The target is a bacterial alanyl-tRNA synthetase.

Target sequence: MTKKVFWDNPYLTELNTVVDTLENDEITLRETIFYAFSGGQESDCGTIEDYPVLEARKEGKQIYYKLPSDHKLKAGDHVLVLIDWRRRYQLMRLHFAAELVLELVCRRFSDVVKVGAHIAEDKARIDFQWYEKISPFINSLQEEAQHIIDIDEEIISAFSDEKNERRYWKINEFAQVPCGGTHVKRTGEIGQIRLKRQNPGKGKERIEIFIL

Starting binder sequence: MSKKQPKLLSPEDVEELRRLAEANIEQMTPEERAELARELERELEALGVKDPEDFEKAFAFLLHKIASRFVDHI

Folding the sequences together gives this model.
């Protein structure tokens, strides 16, 4: 089972490790910094021993990396893992911006249910089953989230259950929320945000989140 | 006490919440499922269901509670 170093230090952009298993064009690693799509957060982009990672997928607790079919790696090989930092940091900032917005929505509207979320390099989005118009509330939600960002709160990230790899983020006197993403250490790192409302269909509302 | 609540959920909305609830439960460990069950029992007792409207509120409450109980928030 691969050790997820991206939880220990999400700011780490390179890691020397060892190929653990290999089957066809997919490998696993003993340790990794390379996040696979999970919970709506997009995977990293980068390389393993100069091969481009074509896909990173999670199955249970294991992560599989698809490499070009002509790769020459073998189990036991020492490899350098590199990730695109600019992309990683945008994913971290946008993911936590979305966590703040979701928490604020759920506190304010007890009967609203999140039905989807996606964290990309350029924006985040949260989809809700929601019967009221969100337009009257979007500006106040943005102001509340921006306030938490502007006061630069510490974000605690830890295991609630290490065996099952359950994690949480916590901001003292605000919230403790289950989440396995790669988080910034402080809310101030998010910077200036903008929220936009969209209607993806009847009975649905979408909040898009951008970092300026 | 209906504040700005929408009317009863459409069949399509109920089905979506049911699918979300099933997916959430499927991701839980047996221990997590047991804790959820205990939490739901406590909350149902607090609701004090007596009238047909109370049954619908209890059902909607339970469905939302389970559908909102993510292993990961995002």
């Amino acid at each position: 089972m691969t050790k997820k170093v991206f939880w220990d230090n999400p700011y780490l952009t390179e890691l020397n490790t060892v190929v653990d298993t290999l089957e066809n064009d997919e490998i696993t690693l003993r340790e990794t910094i390379f996040y696979a799509f999970s919970g709506g957060q997009e995977s990293d982009c980068g390389t393993i021993e100069d091969y481009p990672v074509l896909e990173a997928r999670k199955e249970g607790k294991q992560i599989y990396y698809k490499l070009p079919s002509d790769h020459k790696l073998k189990a036991g090989d020492h490899v350098l893992v590199l990730i695109d930092w600019r992309r990683r940091y945008q994913l971290m900032r946008l993911h936590f911006a979305a966590e703040l917005v979701l928490e604020l929505v759920c506190r304010r509207f007890s009967d609203v249910v999140k039905v989807g979320a996606h964290i990309a390099e350029d924006k985040a989005r949260i989809d809700f089953q929601w019967y009221e118009k969100i337009s009257p509330f979007i500006n106040s939600l943005q102001e509340e989230a921006q306030h938490i960002i502007d006061i630069d709160e510490e974000i605690i990230s830890a295991f609630s259950d290490e065996k099952n790899e359950r994690r949480y983020w916590k901001i003292n006197e605000f919230a403790q929320v289950p989440c396995g993403g790669t988080h910034v250490k402080r809310t101030g790192e998010i910077g200036q945000i903008r929220l936009k409302r969209q209607n993806p269909g009847k009975g649905k509302e979408r909040i898009e989140i951008f970092i300026l | 006490m209906s504040k700005k609540q929408p009317k009863l959920l459409s069949p399509e909305d109920v089905e979506e919440l049911r699918r979300l609830a099933e997916a959430n439960i499927e991701q839980m460990t047996p221990e997590e499922r047991a804790e959820l069950a205990r939490e739901l029992e406590r909350e149902l007792e607090a609701l004090g269901v007596k009238d047909p409207e109370d049954f619908e509120k209890a059902f909607a409450f339970l469905l939302h509670k389970i559908a909102s109980r993510f292993v990961d928030h995002i």

Every structure and every shift in binding described here comes from computation, not from measurement.

Problem: How is predicted binding affected by changing the binder's Asp13 to Arg?

Solution: Negatively. Asp13, in helix 2, hydrogen bonds to the target's Gln129 and Tyr131 and rests against both. With Arg, the binder has no reliable placement on the target. A long, positive side chain may be a poor substitute for a short acid here. The starting design remains the template, the best design so far, on which each variant is built.

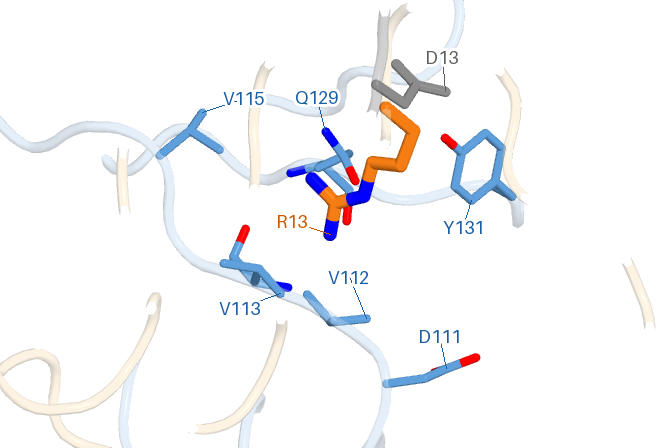
Asp13 to Arg, overlaid on the template's pose near the target's Gln129 and Tyr131, with the old side chain gray, the new one orange and target residues blue. Here and below, any dashes link polar atoms that lie close in one sampled model; only those that persist from model to model count as bonds in the text.

Problem: Pick the right word for modelled binding with Asp13 to Thr and Ile74 to Asn: stronger or weaker?

Solution: Weaker, by a lot, and the pose becomes uncertain. Ile74, the binder's C-terminal residue, nestles among the target's His95, Ala98, Glu99, Leu102, Ala117 and Ile119. Polar Asn probably suits that largely greasy pocket badly, though losing Asp13 could also contribute.

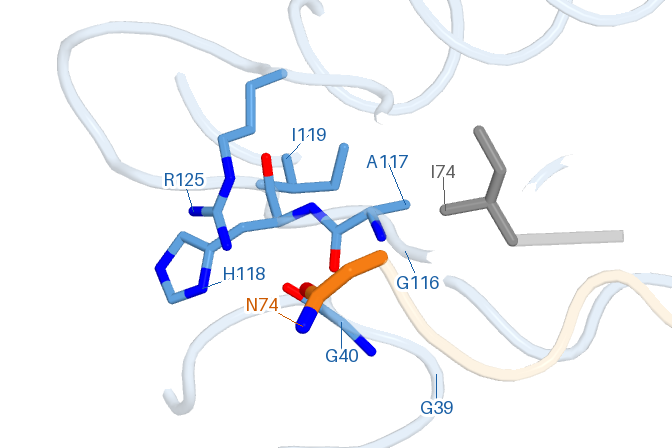
Ile74 to Asn, overlaid on the template's pose near the target's Ala117 and Ile119.

Problem: Do His73 to Leu and Ile74 to Tyr make the binder less effective in the prediction?

Solution: Yes, far less effective. His73, in the C-terminal tail, hydrogen bonds to the target's Glu99 and lies against Leu102, Glu103 and Val177. Leu's side chain cannot make that bond, and Tyr may be too bulky for the Ile74 pocket. No dependable pose emerges to tell these explanations apart.

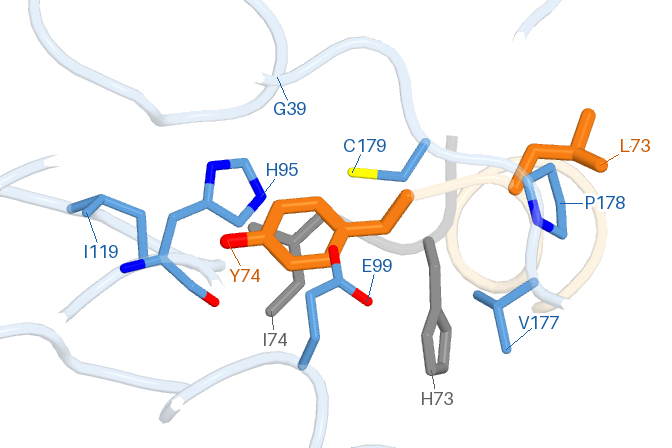
His73 to Leu and Ile74 to Tyr, overlaid on the template's pose near the target's His95, Glu99 and Val177.

Problem: Assume Asp13 to Glu, Leu20 to Gly and Ile74 to Tyr are introduced. Is binding predicted to drop?

Solution: Yes, steeply, with no trustworthy pose. Leu20, in helix 2, covers the target's Val115, and Gly both removes that side chain and tends to loosen helices. Glu lengthens the acid at 13, while Tyr again asks more room of the pocket. Any of the three could be responsible.

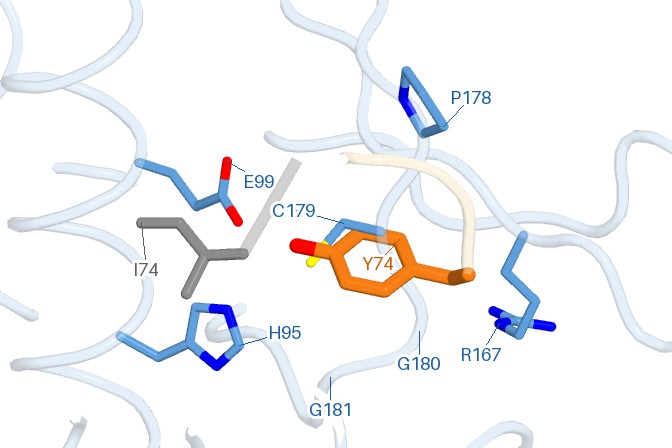
Ile74 to Tyr, overlaid on the template's pose near the target's His95, Glu99 and Pro178.

Problem: How does His64 to Tyr change affinity for the target?

Solution: It is predicted to lower it. His64, in helix 4, hydrogen bonds to the backbone of the target's Asp111 and sits against Asp111 and Val113. The variant's placement is uncertain, but Tyr's longer reach plausibly spoils a bond that the compact His ring makes comfortably.

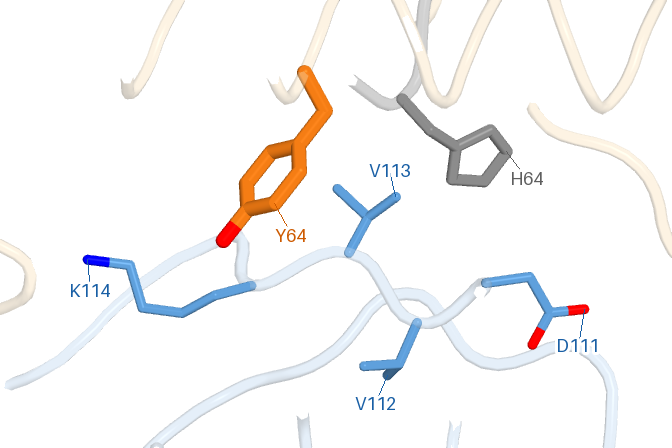
His64 to Tyr, with the target's Asp111, Val113 and Lys114.

Problem: How is computed binding affected by His73 to Asn?

Solution: Positively, and this variant becomes the template. Asn keeps the hydrogen bond to the target's Glu99, the packing on Leu102 and Val177, and the backbone bonds to Lys114 and Pro178. Only the packing on Glu103 goes. The ring is evidently dispensable, although these contacts don't explain the gain.

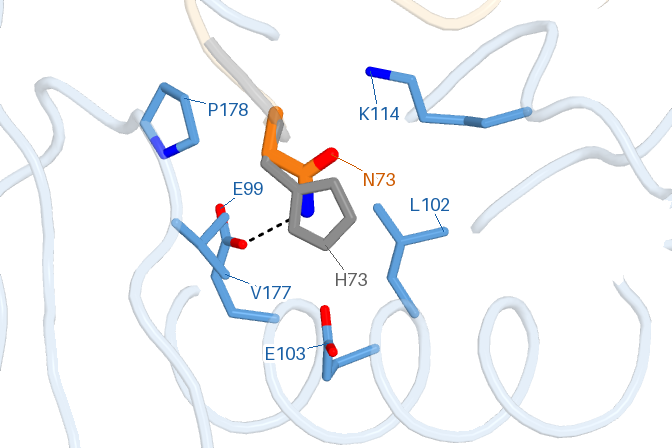
His73 to Asn, with the target's Glu99, Leu102, Glu103 and Val177.

Problem: Is the Lys7 to Glu variant's predicted binding stronger or weaker?

Solution: Weaker. In the template, Lys7 in helix 1 leans on the target's Tyr131, whereas Glu makes no lasting contact. Lysine's long hydrocarbon stem and positive tip probably suit an aromatic ring better than a shorter, negative side chain does.

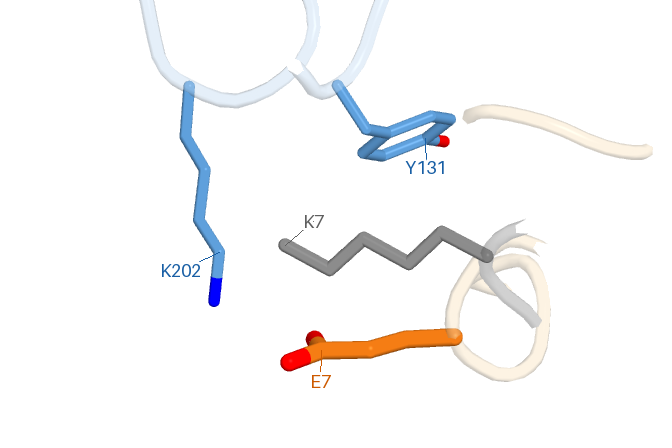
Lys7 to Glu, with the target's Tyr131 and Lys202.

Problem: Are Ala67 to Asp, Phe70 to Tyr and Asn73 to Trp expected to render the binder less effective?

Solution: Yes, much less effective, and no clear pose is found. In helix 4, Ala67 grazes the target's Val113 and Phe70 rests on Lys114. Asp would put a charge beside a greasy side chain, Tyr adds a hydroxyl, and Trp may crowd the site where Asn bonds to Glu99. Their separate effects are unknown.

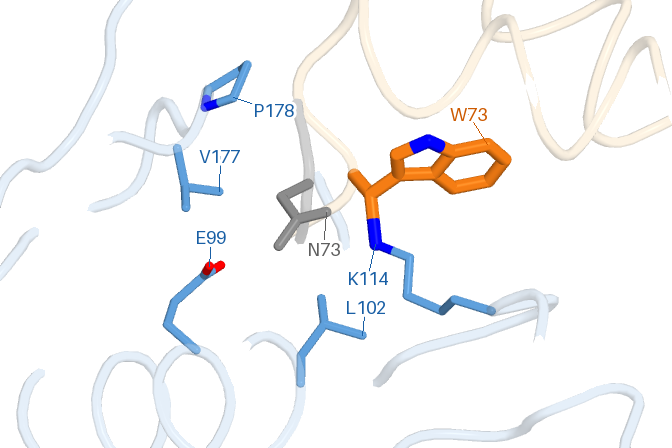
Asn73 to Trp, with the target's Glu99, Leu102 and Val177.

Problem: Suppose we make Glu32 to Lys, Leu63 to Ala and Asn73 to Arg. Is binding predicted to drop?

Solution: No, it's predicted to rise sharply, and all three changes enter the template. Arg73 forms salt bridges with the target's Glu99 and Glu103, hydrogen bonds to the backbone of Glu99, and keeps Asn's packing and backbone bonds. A long, positive side chain looks well matched to two acids flanked by greasy residues.

Lys32, in helix 3, gives up the salt bridge Glu32 made with the target's Arg166, while position 63 in helix 4 has no steady contact either way. The pose also shifts: the binder's Leu8 and Leu9 engage the target's Tyr131 and Gln129 respectively, while its Glu16 and Leu17 lose contacts. Arg73 is the tempting explanation, but this variant doesn't isolate it.

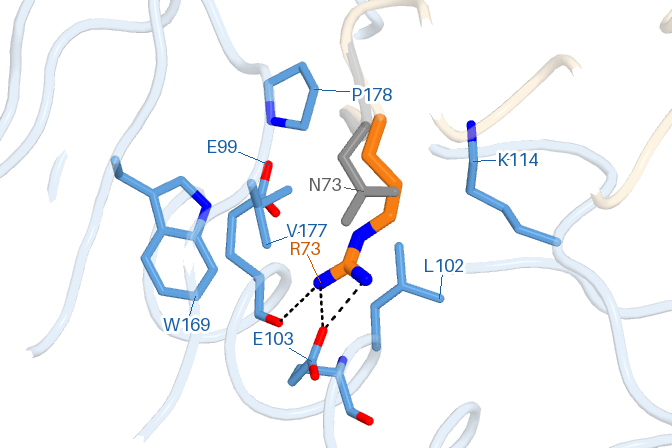
Asn73 to Arg, with the target's Glu99, Leu102, Glu103 and Val177.

Problem: What do Leu9 to Ile and Val71 to Trp do to modelled affinity?

Solution: They lower it. In the loop after helix 1, Ile9 packs on the target's Tyr131 instead of Gln129. In the tail, Trp71 lies against the target's Arg166, which Val only brushed. Meanwhile, the binder's Arg73 loses its salt bridge and hydrogen bond with Glu99, and its Asp13 loses a bond to Gln129. The added packing seems not to repay those losses.

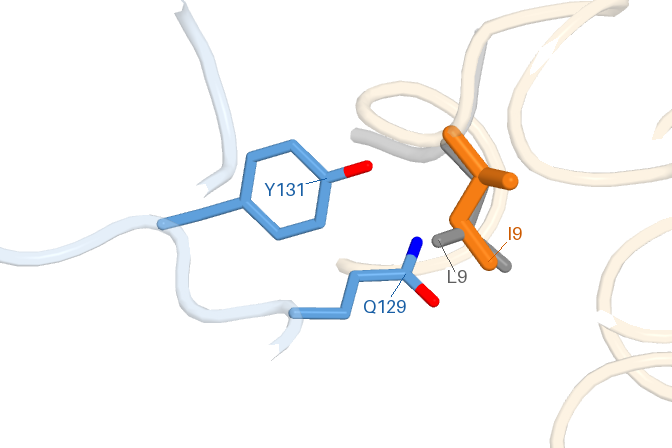
Leu9 to Ile, with the target's Gln129 and Tyr131.

Problem: How is predicted binding affected by Pro6 to Phe and Leu9 to Gly?

Solution: Positively, so this is the new template. Position 6, in helix 1, has no steady contact before or after, and Gly9 trades Leu's packing on the target's Gln129 for a light touch on Tyr131.

The neighbours rearrange, however. The binder's Glu16 regains its hydrogen bond to Gln129, and Asp13 packs on Tyr131 and now bonds to Gln129 through the backbone. Asp13's salt bridge with the target's Lys204 goes, as does a backbone bond between Leu8 and Tyr131. A more flexible loop may let helix 2 settle, but neither change is tested alone.

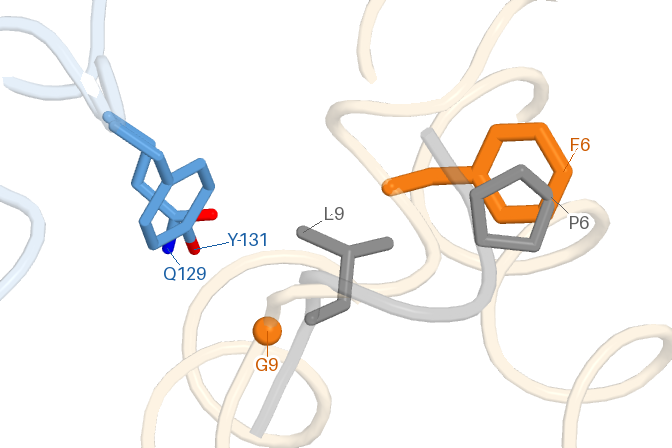
Pro6 to Phe and Leu9 to Gly, with the target's Gln129 and Tyr131.

Problem: With Asp13 to Gln and Glu16 to Gln, is binding expected to be stronger or weaker?

Solution: Weaker. Gln13 keeps the hydrogen bonds to the target's Gln129 and Tyr131 and adds one to the backbone of Lys202, but stops packing on Tyr131. Gln16 still meets Val115 and Gln129, yet cannot form Glu's salt bridge with Lys204. Negative charge on this face of helix 2 probably matters, given the target's nearby lysines.

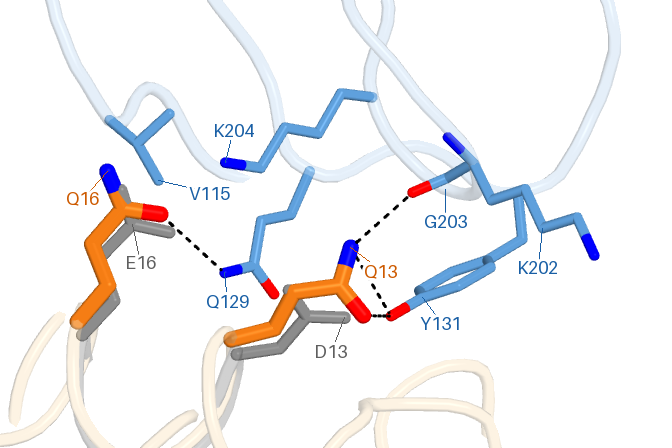
Asp13 to Gln and Glu16 to Gln, with the target's Gln129, Tyr131, Lys202 and Lys204.

Problem: Does Arg73 to Gly leave the modelled binder less effective?

Solution: Yes, dramatically so. Gly only skims the target's Glu99, Pro178 and Cys179. Both salt bridges and the packing vanish, and so do the backbone bonds to Lys114 and Pro178, suggesting that a side chain here also holds the main chain in place. A new contact between the binder's Ile74 and the target's Ile126 doesn't compensate.

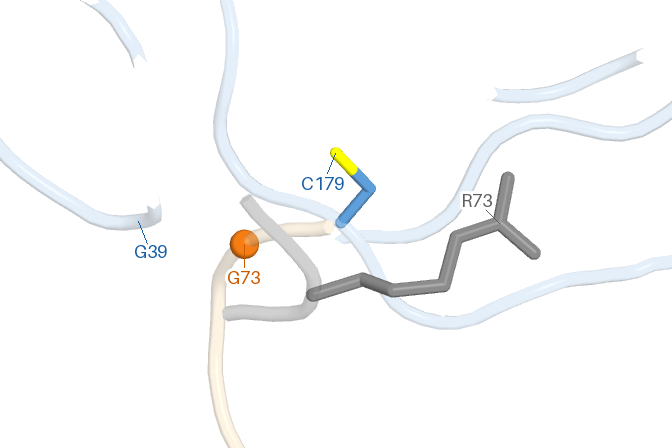
Arg73 to Gly, with the template overlaid on the variant's pose near the target's Gly39 and Cys179.

Problem: Assume Leu8 to Thr is introduced. Is binding predicted to drop?

Solution: Yes, it's predicted to drop. Leu8, in helix 1, lies against the target's Tyr131, which Thr hardly reaches. A shorter, more polar side chain presumably covers less of the ring.

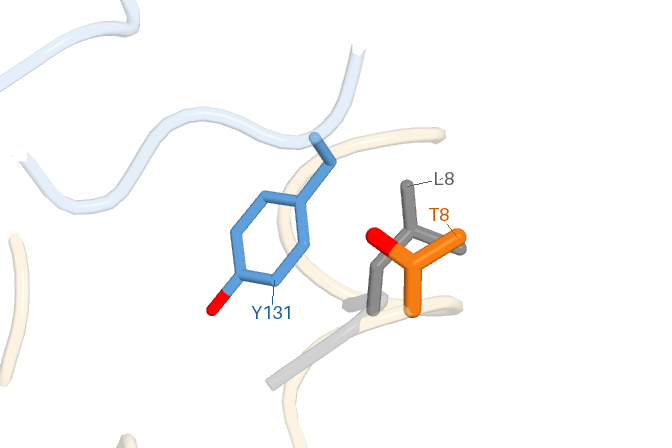
Leu8 to Thr, with the target's Tyr131.

Problem: How do Lys3 to Gly, Leu8 to Met and Asp13 to Arg change affinity?

Solution: They are predicted to lower it greatly, leaving the pose unresolved. Lys3, near the N-terminus, has only a glancing contact with the target's Asp111, and Met keeps position 8 greasy. Arg13 is the natural suspect, since it was unfavorable alone in the starting design, but the other changes may deepen the loss.

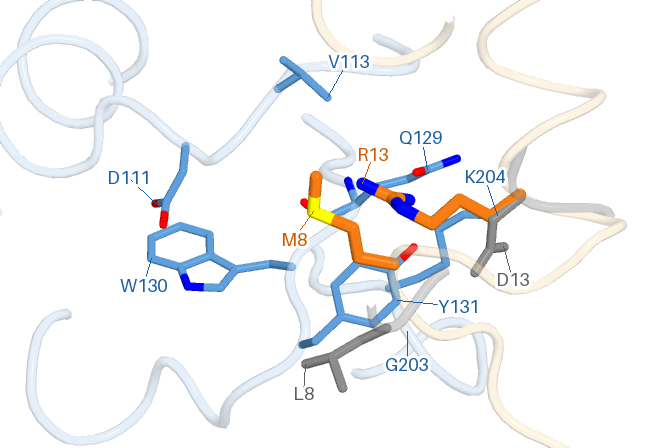
Asp13 to Arg and Leu8 to Met, overlaid on the template's pose near the target's Gln129, Tyr131 and Lys204.

Problem: How is computed binding affected by Asp13 to Glu, Glu16 to Gln and Arg73 to Gln?

Solution: Very negatively. Glu13 retains only the hydrogen bond to the target's Tyr131, and Gln16 makes just faint contact with Val115 and Lys204. Gln73 keeps the backbone bonds and the packing on Leu102 and Val177, but loses its hold on Glu99 and Glu103. Shedding salt bridges at two sites likely outweighs a new bond from the binder's Asp72 to the backbone of the target's Cys179.

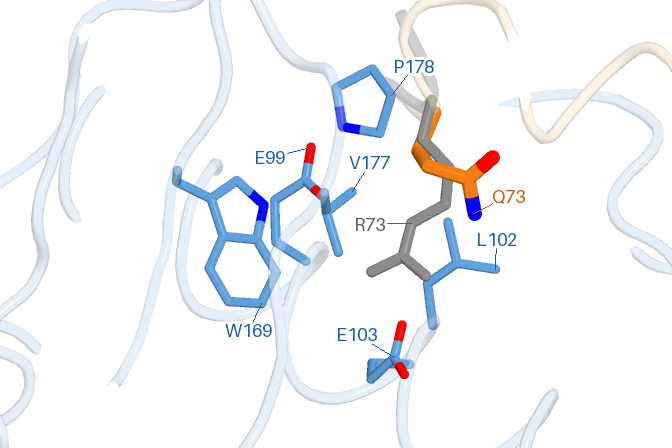
Arg73 to Gln, with the target's Glu99, Leu102, Glu103 and Val177.

Problem: Pick the word for predicted binding with Arg69 to Leu and Arg73 to Lys: stronger or weaker?

Solution: Much weaker, with no convincing placement. Arg69, in helix 4, only grazes the target's Pro178. Lys73 preserves the charge but lacks Arg's broad, forked tip, which may be what lets one residue reach both Glu99 and Glu103. Leu69 could share the blame.

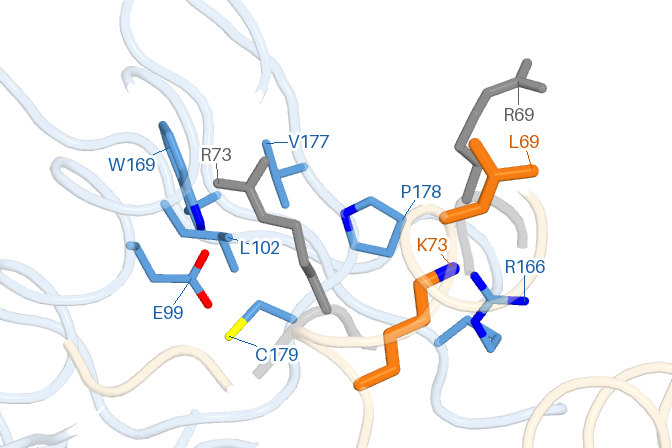
Arg69 to Leu and Arg73 to Lys, overlaid on the template's pose near the target's Glu99, Val177 and Pro178.

The best design overall carries Pro6 to Phe, Leu9 to Gly, Glu32 to Lys, Leu63 to Ala and His73 to Arg. It is predicted to bind far better than the starting design, and its interface is modelled with confidence.

Final binder sequence: MSKKQFKLGSPEDVEELRRLAEANIEQMTPEKRAELARELERELEALGVKDPEDFEKAFAFLAHKIASRFVDRI

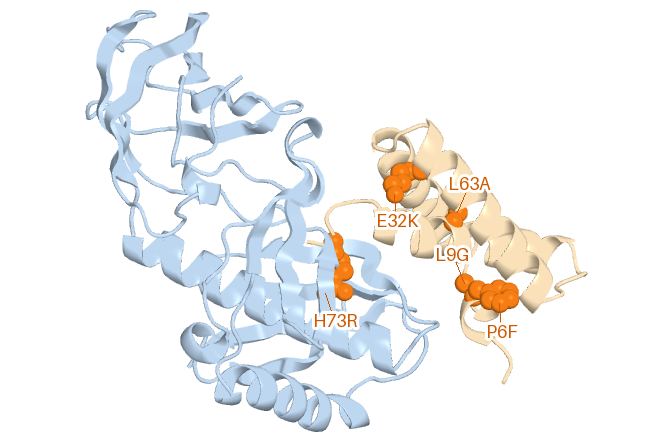
The whole final complex, with the target pale blue, the binder pale orange and side chains that differ from the start as orange spheres.

So what does this target want? At the binder's tail, the predictions favor Arg73, bridging the target's Glu99 and Glu103 while its backbone bonds to Lys114 and Pro178. Beside it, they favor the branched, greasy Ile74 in the pocket lined by Ala98, Leu102, Ala117 and Ile119, although its replacements only appear alongside other changes.

On helix 2, they favor a short acid at 13 for the target's Gln129 and Tyr131, and an acid at 16 for Lys204, with Leu20 still covering Val115. Nearby, they favor side chains long enough to lie on Tyr131, such as Leu8, and the pairing of Phe6 with Gly9. On helix 4, they prefer His to Tyr at 64, beside the target's Val113.

The predictions argue against Gly at 73, Arg at 13, Glu at 7, Thr at 8 and neutralizing both helix 2 acids. Less decisively, they discourage polar or bulky replacements at 74 and large aromatics in the tail.